Biochemist: The target is a phospholipase A2 domain-containing protein from Strongyloidea.

Target sequence: MFYNNKLLKFFLLAALSLIPKSSSRLICGIDVFTGTIMEMHIKFDCRKRLGAHRKCCTAHGVCYKLKMPWKECDKKYCECVHEIAEKVRGKCKNHAKNFCKIVKDNGRFVYHLLQKG

Starting minibinder: NDKREMKRLAERLHRRAKRALERAEREEDSPEFRRAKAAYVGGEDGGEEALDAVKERYRGRRHLLQQMIQLFQSFLEKLDN

All structures and outcomes here come from computation, not measurement.

Does D2E+H63R reduce the binder's hold on the target?

Structural biologist: No, the predicted hold becomes firmer. In the binder's first helix, Asp2 has no steady contact, whereas the longer Glu2 forms salt bridges with target Lys43 and Arg47. In its third helix, His63 only grazes target Asp105 and Asn106, while Arg63 lies against Asp105 and hydrogen-bonds to its backbone. Extra reach plausibly helps at both sites, though the credit can't be divided. This variant becomes the incumbent, the best design so far, on which the next is built.

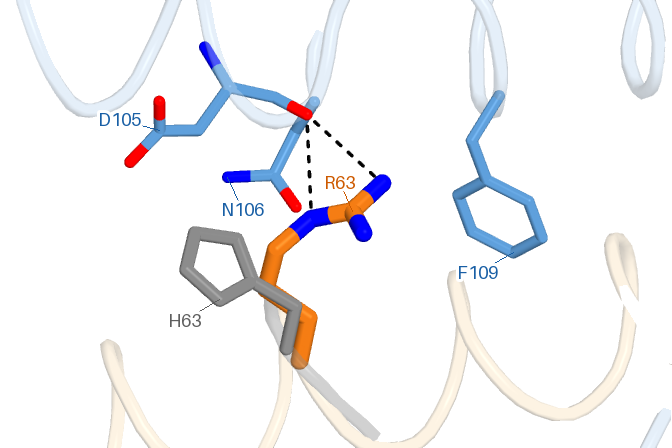
H63R near target Asp105, Asn106 and Phe109, with the old binder laid onto the new pose, the old side chain gray, the new one orange and target residues blue. The close-ups each come from a single predicted structure, whose polar contacts are dashed; the text goes by what most predictions agree on, which may be fewer bonds.

Biochemist: Tell me if A20V+Q67V compromises binding.

Structural biologist: Yes, predicted binding is compromised. Gln67, in the third helix, hydrogen-bonds to target Asp105 and Asn106; valine cannot, and rests against Ile102. Binder Leu64 also loses target Ile30. Val20, unlike the alanine it replaces, touches target Phe11, as does binder Leu65 now. I suspect the lost hydrogen bonds outweigh that packing, but neither substitution is seen alone.

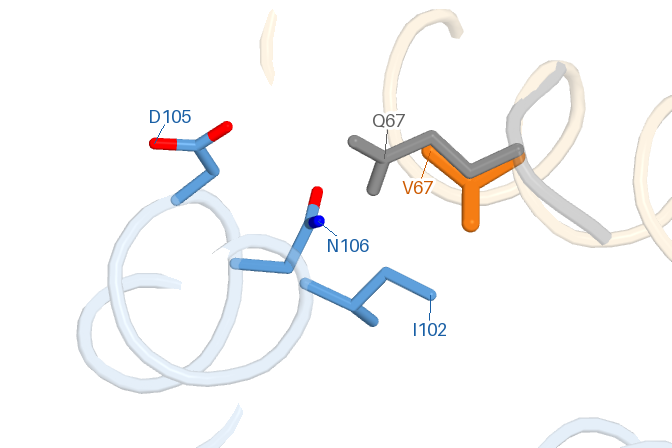
Q67V with target Ile102, Asp105 and Asn106.

Biochemist: Does L64K give the target a stronger partner than the incumbent?

Structural biologist: No, a far weaker one by prediction, with no reliable bound arrangement. Leu64, in the third helix, nestles against target Ile30 and Asn106. Lysine probably brings a charge that is costly to bury where a branched hydrocarbon fits.

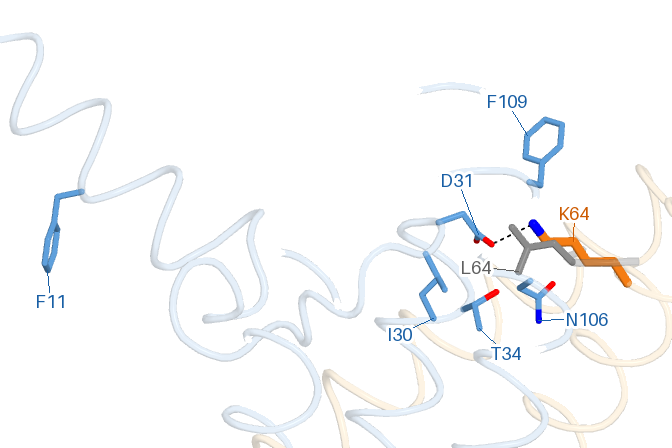
L64K with target residues including Ile30, Asp31, Asn106 and Phe109.

Biochemist: If we swap in K7R, does the binder hold on any differently?

Structural biologist: Not really; the modelled hold is much as before. Neither side chain at this first-helix position makes steady contact with the target, and the charge is conserved. Binder Arg57 comes near the similarly charged target Lys116, without evident cost. The incumbent stays.

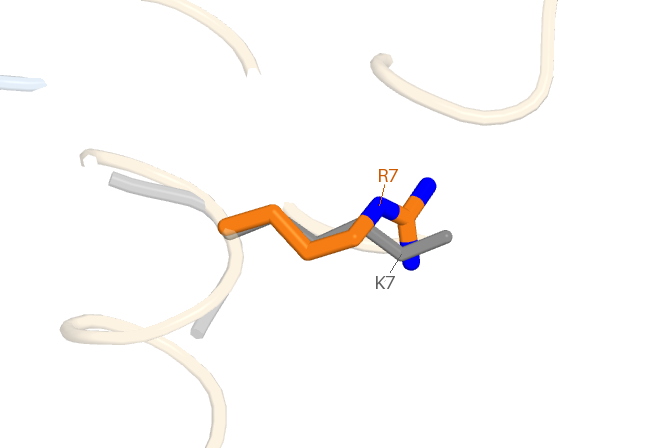
K7R, with no target residue close enough to draw.

Biochemist: What does E2L+L79H do to affinity?

Structural biologist: It sharply lowers predicted affinity, and the binder's placement becomes uncertain. Leucine cannot make Glu2's salt bridges to target Lys43 and Arg47. Near the end of the third helix, the more polar histidine replaces a leucine that leans on target Phe44. Either change, or both, could be responsible.

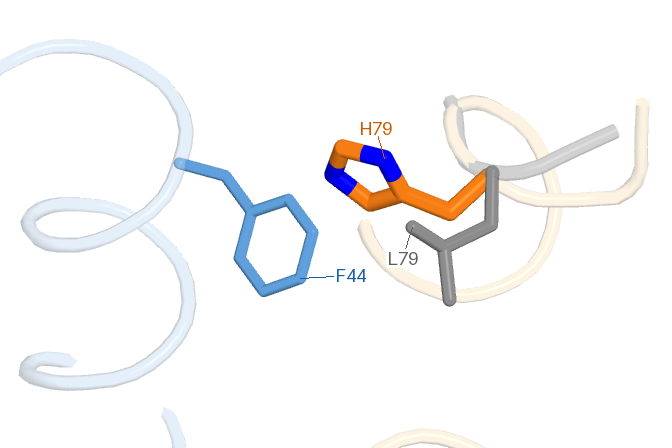
L79H with target Phe44.

Biochemist: Does L79V impair binding?

Structural biologist: No, it improves predicted binding. Valine meets target Phe44 just as leucine does, and binder Met6 gains contact with target Lys43. A smaller nonpolar side chain may let this end of the binder settle better, though the contacts only partly explain the gain. L79V is carried forward.

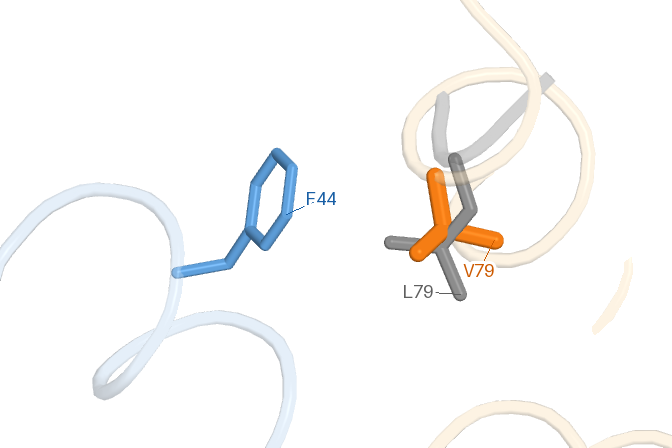
L79V with target Phe44.

Biochemist: Does R61K loosen the binder's grip?

Structural biologist: No, the predicted grip is essentially unaffected. Arg61, in the third helix, only brushes target Phe109, and lysine brushes Phe109 and Leu7. The charge is the same and the contacts marginal, so little seems at stake. Arg61 stays.

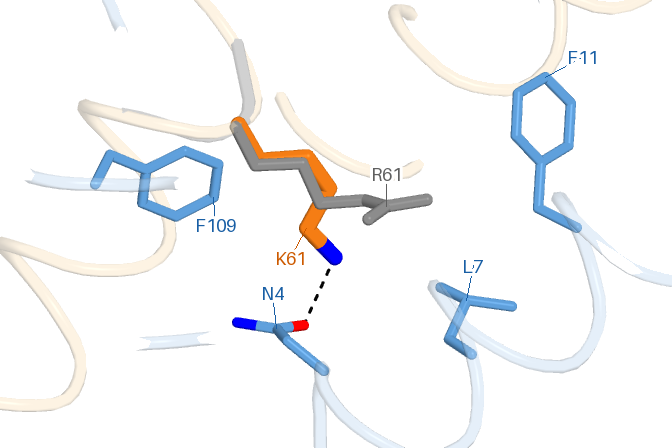
R61K with target Asn4, Leu7, Phe11 and Phe109.

Biochemist: Tell me whether E32D compromises binding.

Structural biologist: It doesn't; computed binding is about the same. Position 32 lies in the binder's second helix, where neither acid steadily engages the target, so shortening it removes no contact. The incumbent is unchanged.

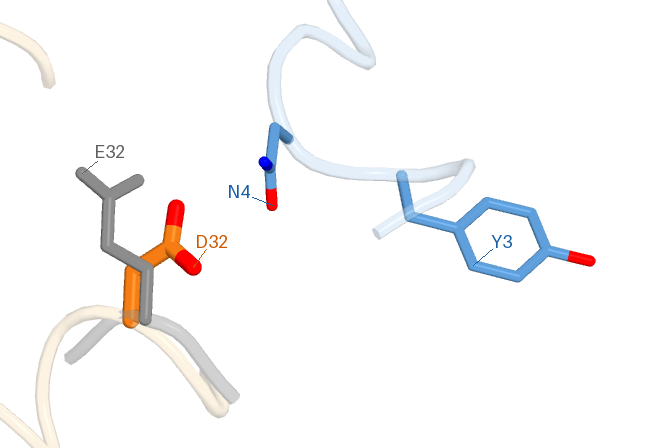
E32D with target Tyr3 and Asn4.

Biochemist: Would F75E make a stronger partner for the target?

Structural biologist: No, a much weaker one is predicted, and no convincing complex emerges. Phe75 projects from the third helix onto target Ile37, Met40, His41 and Phe44. Glutamate removes the broad aromatic surface and offers that largely nonpolar patch a negative charge, probably sacrificing packing while adding the cost of stripping water from an acid.

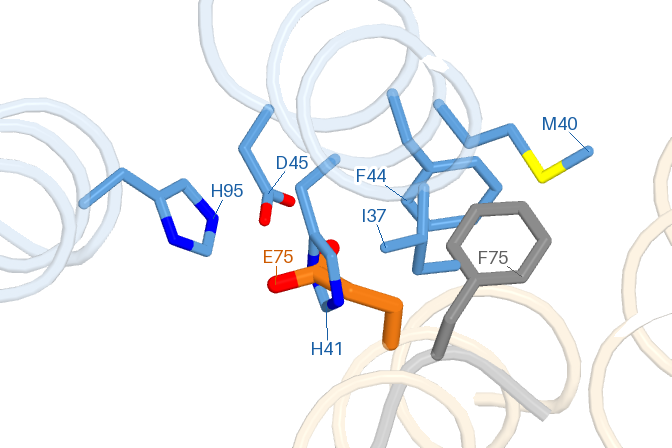
F75E laid onto the earlier design's pose, with target residues including Ile37, Met40, His41 and Phe44.

Biochemist: With L9T+E32D swapped in, does the hold change?

Structural biologist: Not appreciably, in the prediction. Leu9, in the first helix, touches target Ile19 and Met40; the smaller threonine keeps only Met40, suggesting that the Ile19 contact is dispensable. Binder position 32 again has no steady partner. Neither substitution is kept.

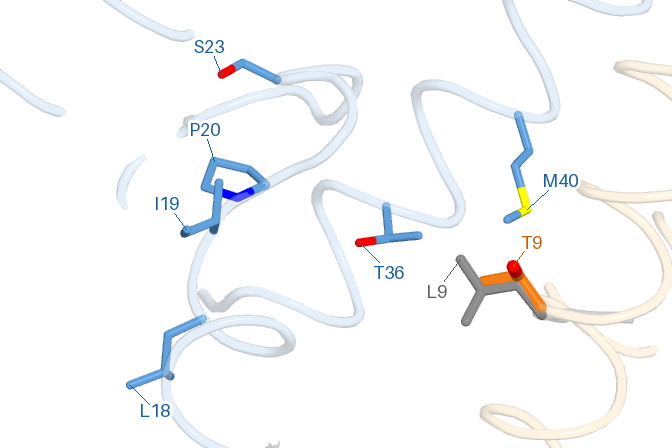
L9T with target residues including Ile19, Thr36 and Met40.

Biochemist: Tell me what K3L does to affinity.

Structural biologist: It leaves expected affinity about unchanged. Lys3, early in the first helix, already lies against target Phe44, presumably through the hydrocarbon part of its side chain. Leucine makes the same contact with no clear advantage, so Lys3 remains.

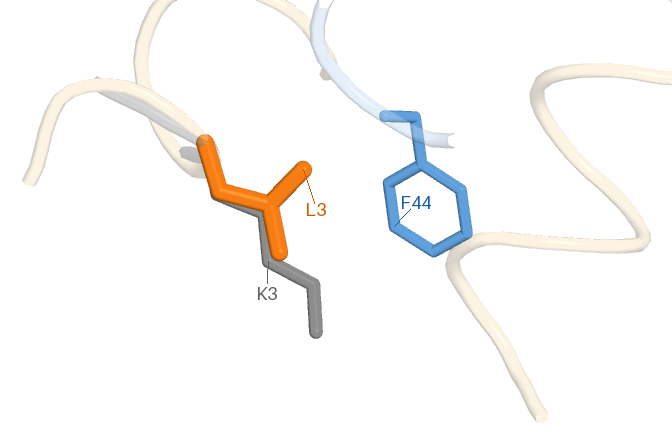
K3L with target Phe44.

Biochemist: Does S74Q+V79W impair binding?

Structural biologist: Yes, modelled binding is impaired. Binder Ser74 hydrogen-bonds to target His41, which glutamine scarcely reaches. Trp79 still meets target Phe44, but neighboring binder Lys78 loses its hydrogen bond to His41 and its packing against Asp45, and approaches the positive target Lys91. Binder Arg57 likewise nears target Lys116, and binder Leu13 leaves target Thr36. Added bulk may be disturbing the fit, though this pair can't show which substitution does it.

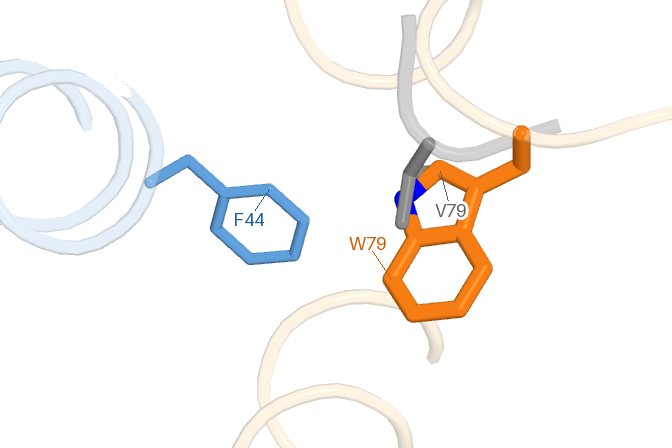
V79W with target Phe44.

Biochemist: Does R23W reduce the hold on the target?

Structural biologist: No, the computed hold is little affected. At this first-helix position, neither arginine nor tryptophan makes lasting contact with the target. A large ring apparently adds nothing without a surface to settle on, and the incumbent stands.

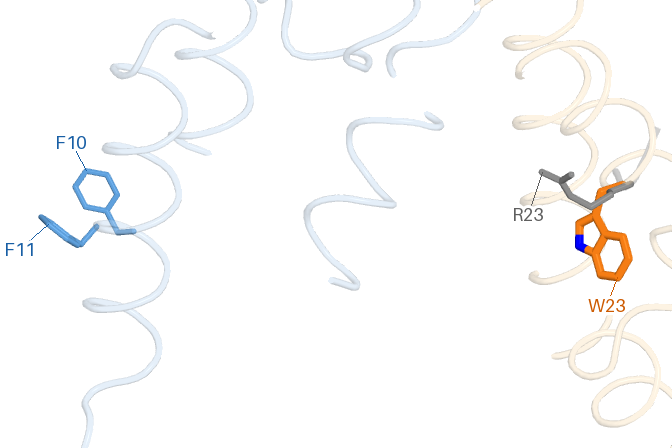
R23W with target Phe10 and Phe11.

Biochemist: Is binding compromised by R12L?

Structural biologist: No, predicted binding is intact, though no better. Arg12, also in the first helix, just skims target Leu18, and leucine has no steady contact at all. So faint a touch seems expendable. The substitution isn't adopted.

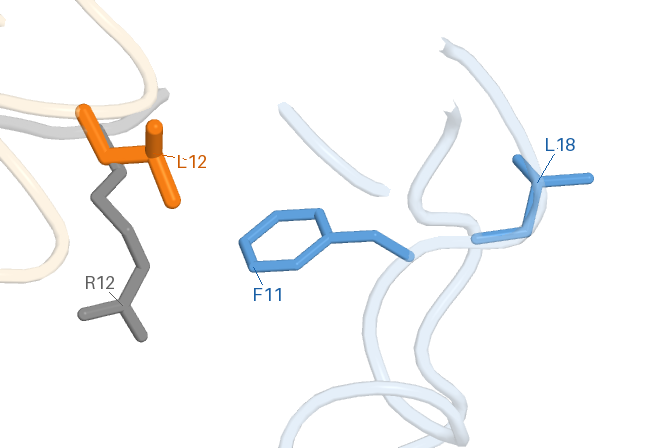
R12L with target Phe11 and Leu18.

Biochemist: Does S74D give the target a stronger partner?

Structural biologist: No, a roughly equivalent one is predicted, so Ser74 stays. Aspartate gives up serine's hydrogen bond to target His41 and hardly touches that residue. The bond therefore looks optional, which hints that its loss alone doesn't explain S74Q+V79W.

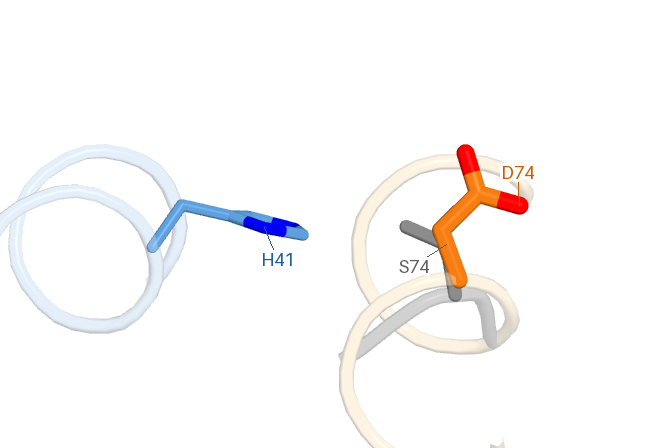
S74D with target His41.

Biochemist: If we swap in K78H, does the binder hold differently?

Structural biologist: Yes, it is predicted to lose some hold. Binder Lys78 forms a salt bridge with target Asp45, hydrogen-bonds to His41 and lies along Phe44. Histidine keeps Phe44 and hydrogen-bonds to Asp45, but the salt bridge and the His41 bond disappear. Being shorter and mostly neutral, it seems a poor replacement for lysine's charged tip.

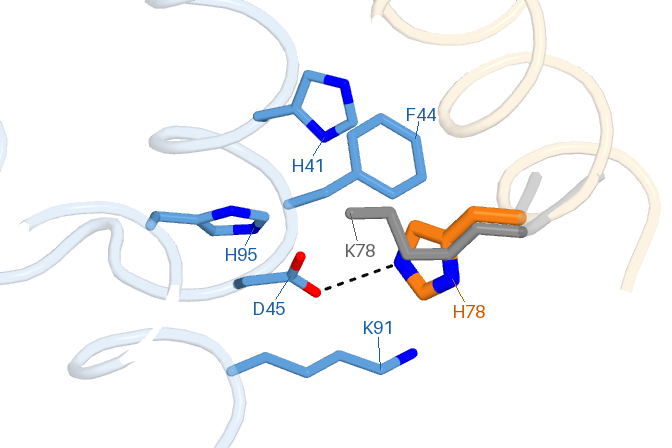
K78H with target residues including His41, Phe44 and Asp45.

Biochemist: What happens to affinity with L71Q+F75M?

Structural biologist: Predicted affinity drops steeply, with no dependable binding geometry. Binder Leu71 sits against target Ile37, His41 and Ile102, with a backbone hydrogen bond to His41. Phe75, one turn along, covers Ile37, Met40, His41 and Phe44. Glutamine adds polarity, and methionine trades a rigid ring for a flexible chain. Together they probably undo the hydrophobic center of the interface, but their shares can't be separated.

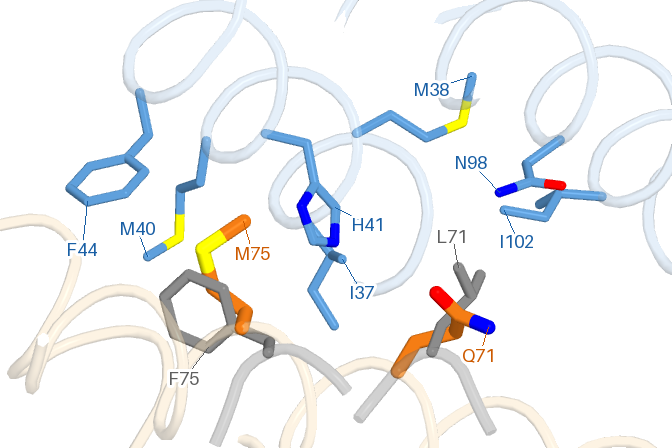
L71Q+F75M with target residues including Ile37, Met40, His41, Phe44 and Ile102.

Biochemist: Does M68R impair binding?

Structural biologist: No, predicted binding improves. Met68, in the third helix, rests against target Asp31, Phe33 and Thr34. Arginine retains Phe33 while forming a salt bridge with Asp31 and a hydrogen bond to Thr34. Its hydrocarbon stem and charged head seem to suit this mixed surface, even though binder Leu13 loses target Thr36 and binder Arg57 nears target Lys116. This variant becomes the incumbent.

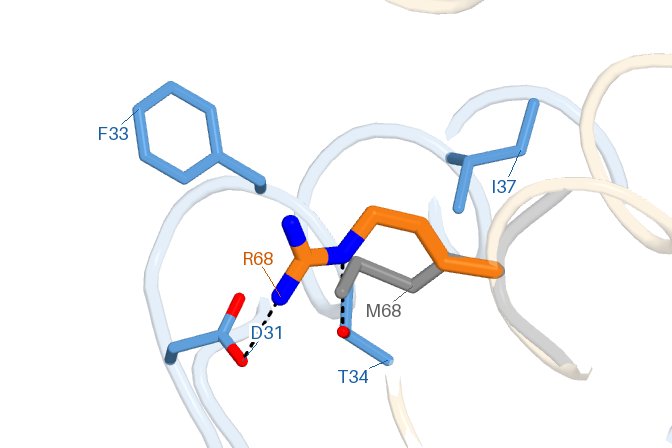
M68R with target Asp31, Phe33, Thr34 and Ile37.

Biochemist: Which design comes out best overall?

Structural biologist: The one carrying D2E+H63R+M68R+L79V. It has a confidently modelled interface and is predicted to bind far better than the starting design.

Its sequence is: NEKREMKRLAERLHRRAKRALERAEREEDSPEFRRAKAAYVGGEDGGEEALDAVKERYRGRRRLLQQRIQLFQSFLEKVDN

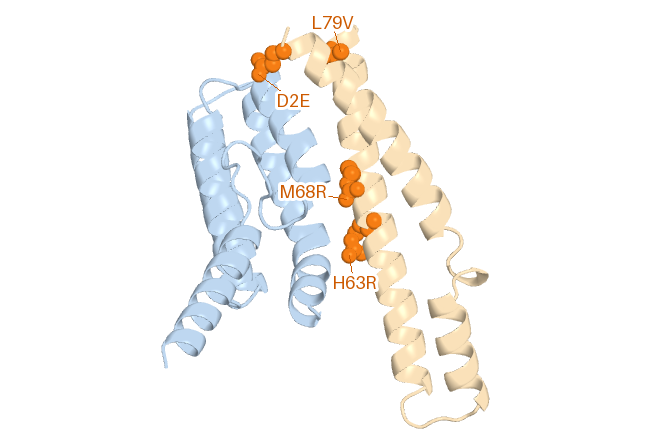
The whole final complex, with the target pale blue, the binder pale orange and side chains that differ from the start as orange spheres.

Biochemist: So what does this target want from a binder?

Structural biologist: The predictions favor a nonpolar strip along the binder's third helix: Leu64 against target Ile30 and Asn106, Leu71 against Ile37 and Ile102, and aromatic Phe75 across Ile37, Met40, His41 and Phe44. Binder Phe72 adds contact with Ile37, and compact valine is preferred over leucine at 79, beside target Phe44. From the first helix, Met6, Leu9 and Ala10 cover target Met40, while Leu13 and Arg16 meet target Phe33.

Around that strip, they favor polar side chains long enough to reach a partner. The clearest cases are binder Arg68 with target Asp31 and Thr34, and binder Lys78 with target Asp45 and His41. Binder Glu2 with target Lys43 and Arg47, and binder Arg63 and Gln67 near target Asp105, fit the pattern, though their evidence comes from paired substitutions.

They argue against lysine at binder position 64, glutamate at 75 and histidine at 78, and more tentatively against polarity at 71 or a ring at 79. The substitutions tried at binder positions 3, 7, 9, 12, 23, 32 and 61, like aspartate at 74, make little predicted difference. A charge appears to help where the target offers a complementary group, and to hurt where it displaces close nonpolar packing.